# Nanobody mutations at the surface of a Bacilli phosphodiesterase

## The starting design

The starting design was a 124-residue nanobody directed at a 2',3'-cyclic-nucleotide 2'-phosphodiesterase from Bacilli. All structures and binding effects described here were predicted by computation, not measured.

Target sequence: MNVLFIGDVTGKSGLQYVKEVLPKLLATHDVDLVIANAENSAWNGRGITSASVEFLYDCGVEIVTLGNHVWDQKEAQELIAHDDRIVRPANLPVGVPGRGYTVCSVGKHRFAVVSLIGRTFMGLSDCPFRALDRIVDELGHDVKHIFVDFHGEATSEKIAFGFYADGKVSAVVGTHTHVQTADERILPKKTAYLTDVGMTGPKDGVLGMKRDVVIQRFLDQMPAKYEVADGARQFSAVFITLRDDGMASSIERMYITE

Starting nanobody: QVQLVESGGGLVQAGGSLKVSCAASGRSFSRLNMAWFRQAPGKEREFVSGITNDGSTYYADSVKGRFTISRDNTKNTVSLQMDSLKPEDTAVYYCAATLTELGPFSSARRFHYWGQGTQVTVSS

Co-folded model of the target and the binder:
Amino acid sequence: MNVLFIGDVTGKSGLQYVKEVLPKLLATHDVDLVIANAENSAWNGRGITSASVEFLYDCGVEIVTLGNHVWDQKEAQELIAHDDRIVRPANLPVGVPGRGYTVCSVGKHRFAVVSLIGRTFMGLSDCPFRALDRIVDELGHDVKHIFVDFHGEATSEKIAFGFYADGKVSAVVGTHTHVQTADERILPKKTAYLTDVGMTGPKDGVLGMKRDVVIQRFLDQMPAKYEVADGARQFSAVFITLRDDGMASSIERMYITE
Amino acid sequence: QVQLVESGGGLVQAGGSLKVSCAASGRSFSRLNMAWFRQAPGKEREFVSGITNDGSTYYADSVKGRFTISRDNTKNTVSLQMDSLKPEDTAVYYCAATLTELGPFSSARRFHYWGQGTQVTVSS
């Protein structure tokens, strides 16, 4: 079973590059499930819209995960509440719209996609480590394939979570920082791990945003309105092969640029 | 990226039988949970029957014992055999699909792919 996960799709530029790259990957790789982090996919790079999510579905993305920008667009609550292909962090407060995981079928197997958000240098949420344990218990023994998007800032929290989840889930991939890490591996108990998948979108920006505005803010510490950068684009993804028992056999980091 | 096309609608007398079919194209047919919905003029779209990817079947109370849903994963089709048809079965019949797990009977909003519909008319 082969899973392709696309990191933080950013703005209209990122969406368009998914449209260009993903069909080529599907033609050259035997992909069974396509997942994307879409929390920056709104055209302004903040949150999701119906248009941005439908664009991803039309490209071949099947499940989307979110992060800390989950509520940034006015239409997000209704969209998340009513589309079970959209997975928001499971460890947000009780009562928020949507679900923290969804289950689909891949071949003869039940496959869970889970979103979790880290807490270190981020907003308030429930413990993601204990939320994972609750989710694994709720899924039961019949769901052997469990894929986790861990949306986190601190690498220490992401790595600690990876080892905590080792042998409990099929894969843990990190998102949020927009910088792809080169630490892809199979953990000792056979969970696939990568600290951060990186961002899909503008390459010649600061985490996808226009350089001049971001640089000026660091120089003068004055409030600034960030905009999605123009120009060359990057595609950040990970390709993971899972066994029938739900454990990972390989992980391949993908970084495609213009 | 899933396209659904219904066929087999038409005019039939009350007490007659009709079979509607839904052909799916695109990847992942064997992963789809499939359903039939119907909409009569001036009414809301209502659930008729569903079939999961593993072959479990569900029926609305109004059609139990008269309608039979089936799937053929080799032909990428879902069919609805409709027997003992009544004038109140007159509607546009829509094929619908989702990749996510189909729980107990679901509302139309849980299905993400829809066909264009096929007209079934039952004359008295």

Residues are numbered sequentially along each chain, without an antibody numbering scheme.

In CDR1, binder R27 and R31 formed salt bridges with target E62, and R31 also lay against target S105 and V106. N53 of CDR2 hydrogen-bonded to target S105. In CDR3, L99 rested on target E62, while E101 paired its backbone with target V103 and formed a salt bridge with target R110. Binder T100, R109, R110 and H112 engaged the target loop region from H82 to R85.

## Step 1: R27L/R110L/H112L

Swapped into the running best, R27L/R110L/H112L severely impaired predicted binding. Binder R27 and R110 had formed salt bridges with target E62 and D84, respectively, and H112 had hydrogen-bonded to target D84 and R85. Leucine side chains can do neither, a plausible reason why the variant could not be placed reliably. The starting design was kept.

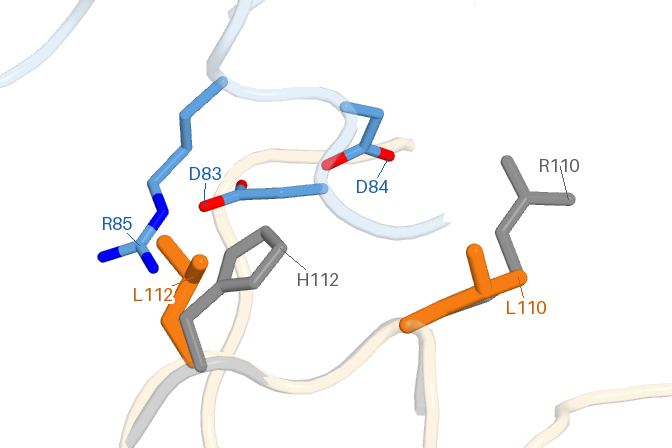
Binder H112L and R110L, overlaid on the earlier pose near target D83, D84 and R85, with old side chains gray, new ones orange and target residues blue. In every panel, a dashed line is a polar contact in that particular model; some don't hold up in repeat predictions, and the text doesn't count them.

## Step 2: R31E/H112K

R31E/H112K was expected to weaken the complex greatly and was dropped. No dependable pose emerged. Glutamate at binder position 31 may have been repelled by target E62, arginine's former partner, while lysine at 112 would have brought a positive charge near target R85.

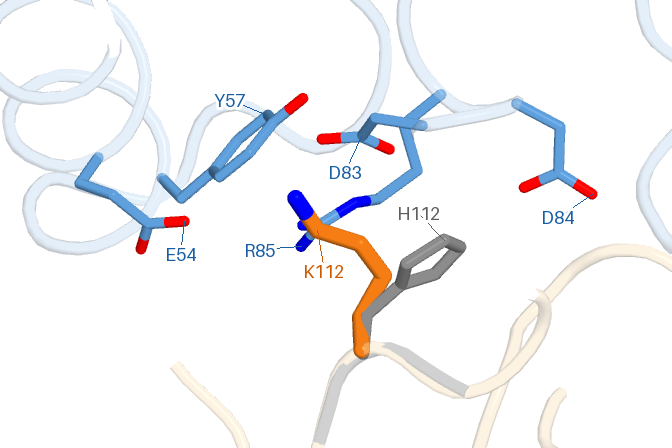
Binder H112K, superimposed on the earlier pose beside target D83, D84 and R85.

## Step 3: T100A

Introducing T100A lowered predicted affinity, so threonine stayed. Binder T100 had both hydrogen-bonded to and pressed against target D84. Alanine lacks the hydroxyl and some of the bulk, and either loss could explain why the variant's placement became uncertain.

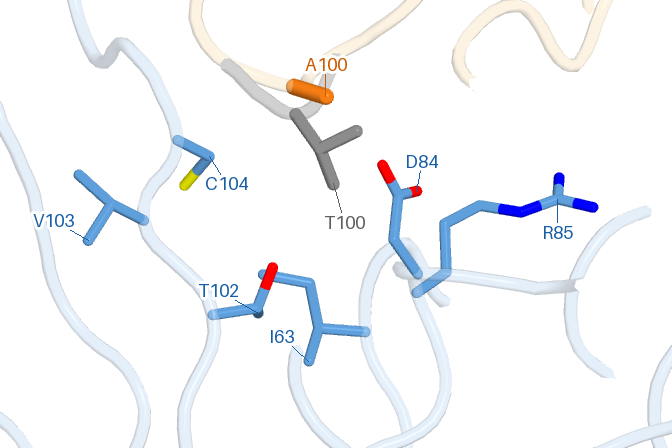
Binder T100A, with target I63, D84, R85 and T102 to C104.

## Step 4: R31K/E101L

In the running best, R31K/E101L sharply impaired modelled binding and was discarded. Lysine kept the charge of binder R31 but not the guanidinium group, which suits hydrogen bonding to backbones such as those of target D32 and S105. Leucine at 101 could not form a salt bridge with target R110. Without a reliable pose, neither mutation could be singled out.

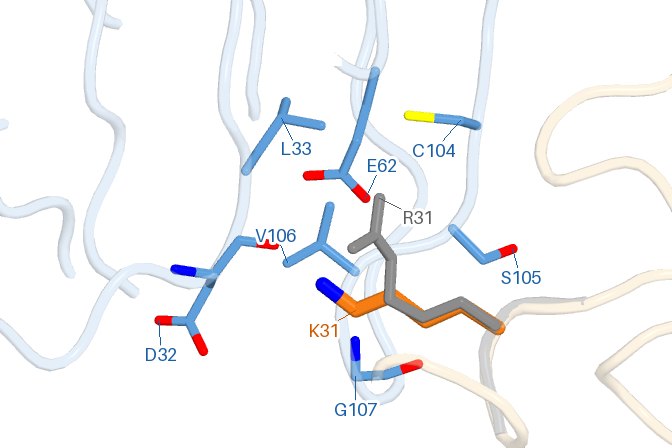
Binder R31K, overlaid on the earlier pose near target D32, E62, S105 and V106.

## Step 5: N53S/L99G

N53S/L99G was expected to leave the complex much weaker and was not retained. Serine may have been too short to reproduce binder N53's hydrogen bond to target S105. Glycine removed the side chain that had rested on target E62 and probably loosened CDR3. The binding geometry was unresolved.

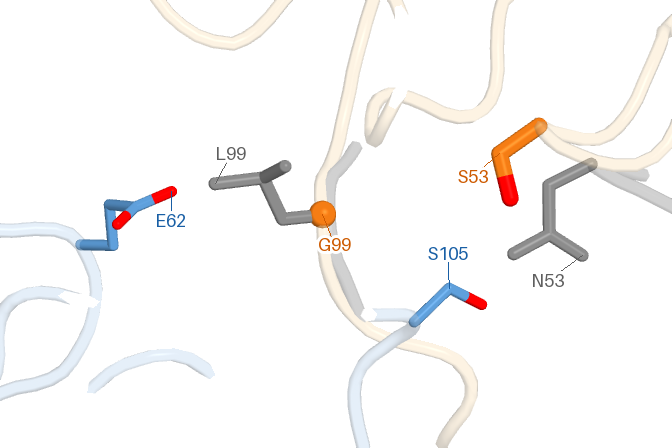
Binder L99G and N53S, with target E62 and S105.

## Step 6: R27N/N53D/R110T

Introducing R27N/N53D/R110T greatly lowered predicted affinity, and the starting design again stood. The mutations removed the arginines that had paired with target E62 and D84 and placed an acid near target S105. Making the binder more negative at these acid-rich patches may explain why no convincing pose was found.

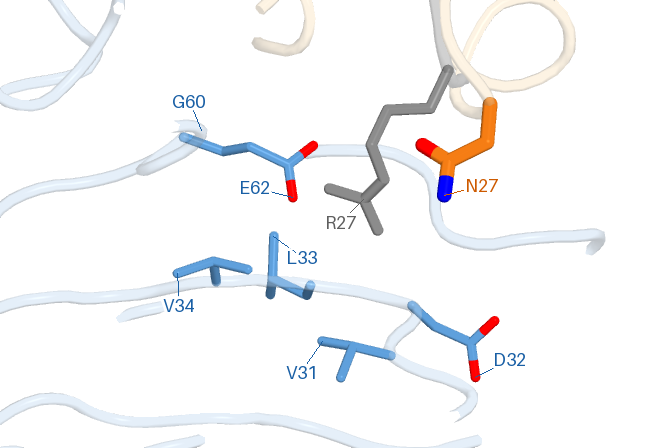
Binder R27N, with target V31, D32 and E62.

## Step 7: R31N/Y113D

Swapped in, R31N/Y113D greatly boosted predicted binding and became the running best. Binder N31 gave up arginine's salt bridge with target E62 and its bonds to the D32 and S105 backbone, but stayed against S105 and V106 and hydrogen-bonded to the G107 backbone. A short, neutral amide may fit this strand end better. Binder Y113 had only grazed target R85, and D113 made no lasting contact, so its share of the gain was unclear.

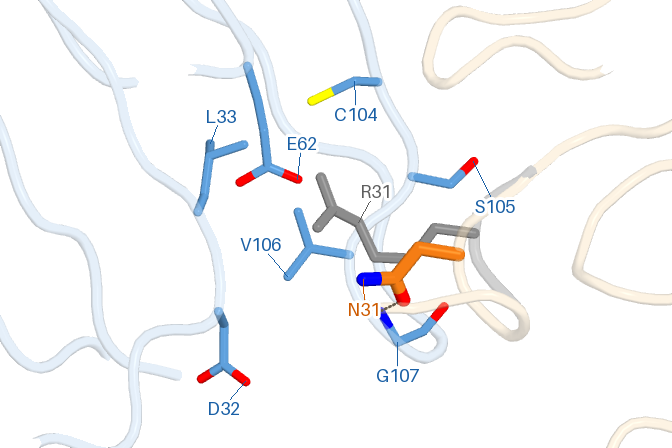
Binder R31N, with target D32, E62 and S105 to G107.

## Step 8: N31D/L99E

N31D/L99E was expected to weaken the complex severely and was dropped. Binder N31 had bonded to the target G107 backbone, while L99 had lain against target E62 and C104 and paired with the S105 backbone. The variant had no trustworthy pose, possibly because both new carboxylates would have sat near target D32 or E62.

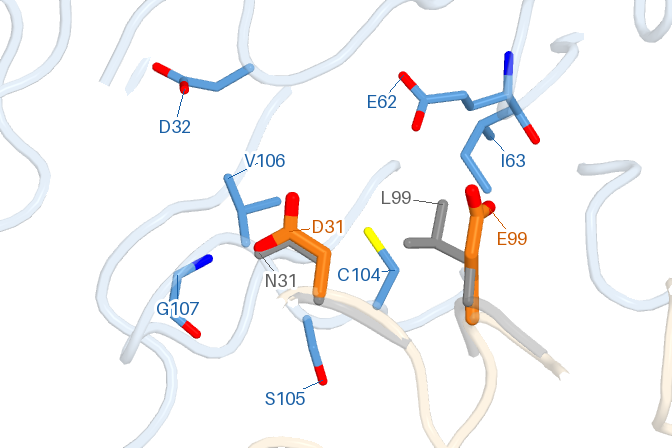
Binder L99E and N31D, superimposed on the earlier pose near target D32, E62 and C104 to G107.

## Step 9: T100I

Introducing T100I raised predicted affinity, and it was carried forward. Isoleucine lost threonine's hydrogen bond to target D84 but packed against both D84 and R85. Together with the alanine result, this suggested that binder position 100 needed bulk more than a hydroxyl. Even charged residues offer aliphatic carbons for such packing.

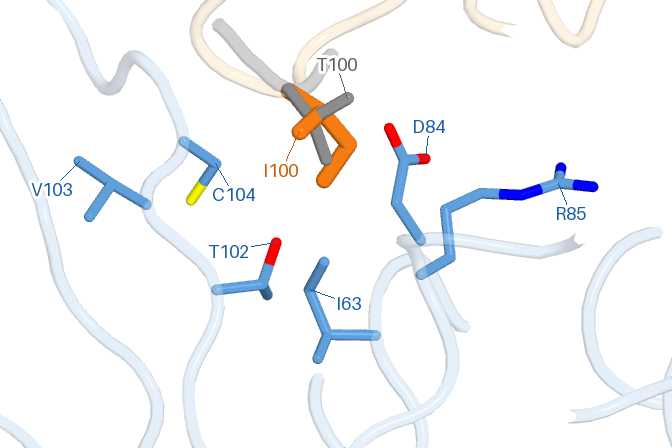
Binder T100I, with target I63, D84, R85 and T102 to C104.

## Step 10: L99I/E101L/H112Y

Added to the running best, L99I/E101L/H112Y boosted modelled binding, and all three mutations were kept. Binder I99 left target E62 and I63, stayed on C104 and added backbone hydrogen bonding to S105. L101 lost the salt bridge with target R110 but retained its pairing with V103 and extended its packing to C104 and S105. Y112 lay against target D83 and R85 and bonded to the D84 backbone, giving up histidine's hydrogen bond to R85.

Nearby, binder N31 and N33 gained hydrogen bonds to target S105 as N53 lost contact with it, and L102 settled against target T102. A closer fit along the strand may have outweighed the lost salt bridge. E101L had also appeared in step 4, so its effect may depend on the accompanying mutations.

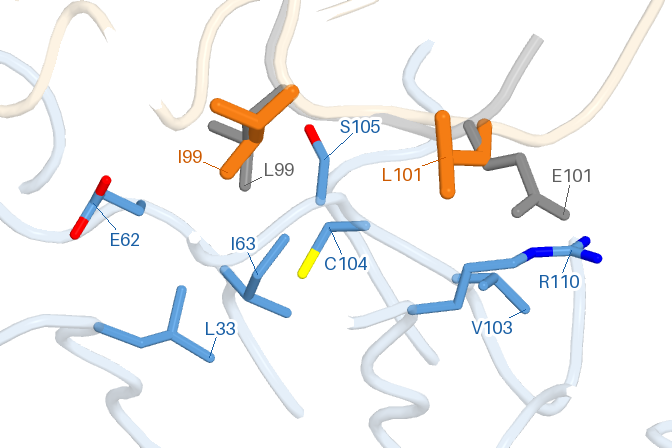
Binder L99I and E101L, with target E62, I63, V103 to S105 and R110.

## Step 11: N31R/L101E

The double reversion N31R/L101E was expected to weaken the complex and was not kept. Salt bridges with target E62 and R110 returned. However, binder R31 lost asparagine's contacts with target S105 to G107, E101 no longer packed against target C104 and S105, and L102 lifted off target T102 and V103. Fit along the strand again appeared to matter more than these charge pairs.

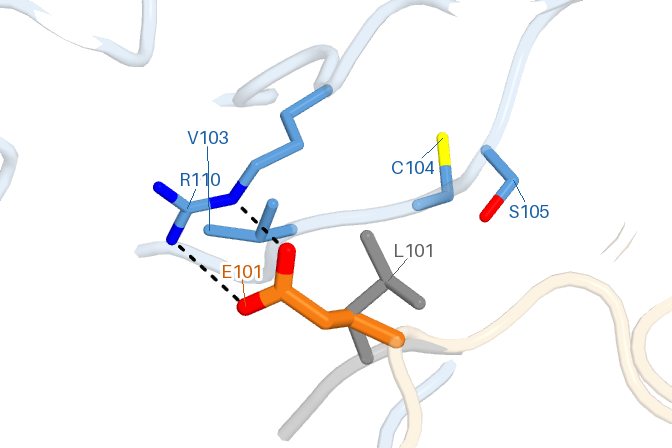
Binder L101E, with target V103, C104, S105 and R110.

## Step 12: Y112W

Introducing Y112W lowered predicted affinity, so tyrosine remained. Tryptophan still lay against target D83 and R85, additionally reached H82, and hydrogen-bonded to D84, whose backbone tyrosine had engaged. These contacts did not explain the decline.

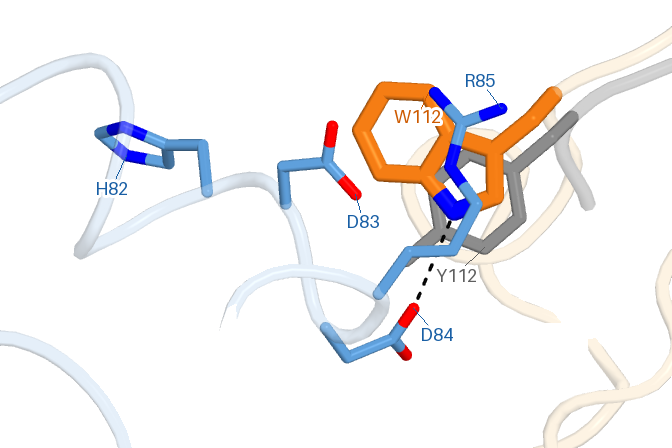
Binder Y112W, with target H82, D83, D84 and R85.

## Step 13: N31Y/I99N/R109P

Swapped into the running best, N31Y/I99N/R109P severely impaired predicted binding and was discarded. Binder Y31 packed against target V106 and G107 but lost the hydrogen bonds to the D32 and G107 backbone. N99 kept its backbone pairing with target S105 but left C104, P109 scarcely reached target H82, and N33 lost its bond to S105. Any of these losses could have contributed.

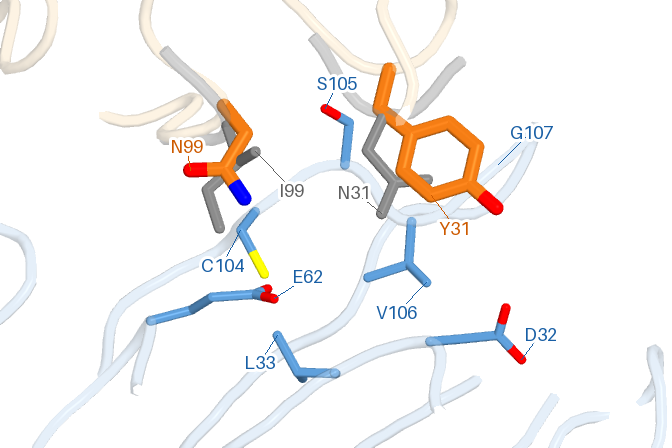
Binder N31Y and I99N, with target D32, E62 and C104 to G107.

## Step 14: N31P/N33T

N31P/N33T was expected to weaken the complex greatly and was dropped. Binder P31 kept a backbone bond to target S105 but, lacking a hydrogen-bond donor, lost those to D32 and G107. T33 did not maintain asparagine's bond to S105. The pose shifted and binder N53 lost its bond to the G107 backbone, suggesting that the CDR1 asparagines had helped to position the nanobody.

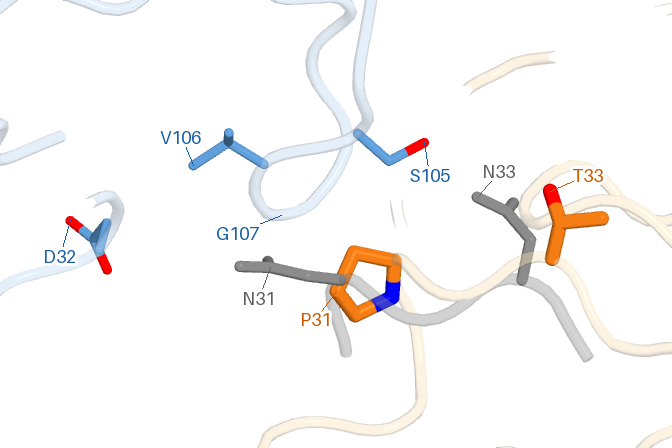
Binder N31P and N33T, with target D32, S105, V106 and G107.

## The final design

The design from step 10, carrying R31N/L99I/T100I/E101L/H112Y/Y113D, was the best overall. It had a confidently modelled interface and was predicted to bind far better than the start.

Final nanobody: QVQLVESGGGLVQAGGSLKVSCAASGRSFSNLNMAWFRQAPGKEREFVSGITNDGSTYYADSVKGRFTISRDNTKNTVSLQMDSLKPEDTAVYYCAATIILLGPFSSARRFYDWGQGTQVTVSS

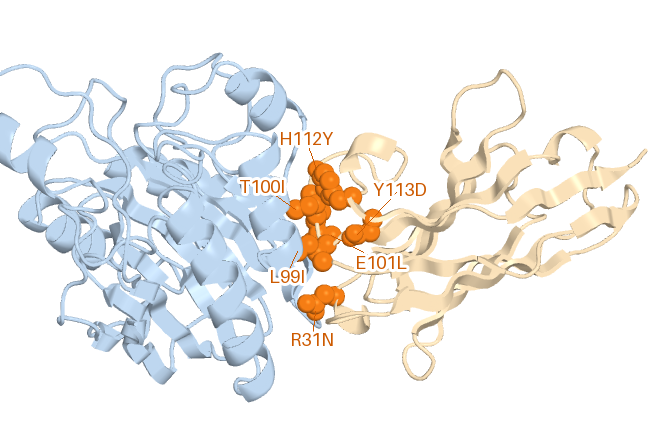
The final complex, with the target pale blue, the binder pale orange and side chains that differ from the start as orange spheres.

## What the target wants from a binder

The predictions favored a binder that paired its backbone with the target strand from T102 to V106 and covered it with aliphatic side chains, here I99, L101 and L102. Neutral amides at binder positions 31, 33 and 53 suited the hydrogen-bonding groups at target D32, S105 and G107. Against target H82 to R85, the favored arrangement was a branched hydrophobic residue at 100 and tyrosine at 112, with R109 resting on H82. Binder R27 kept its salt bridge with target E62, and every variant replacing it fared much worse, although it was never changed alone.

The predictions disfavored alanine at 100 and tryptophan at 112. Less directly, because the mutations came in combinations, they argued against acids near target D32 and E62, glycine or polar residues at 99, and proline or tyrosine at 31. Overall, they favored close packing and backbone hydrogen bonds over restoring salt bridges at binder positions 31 and 101.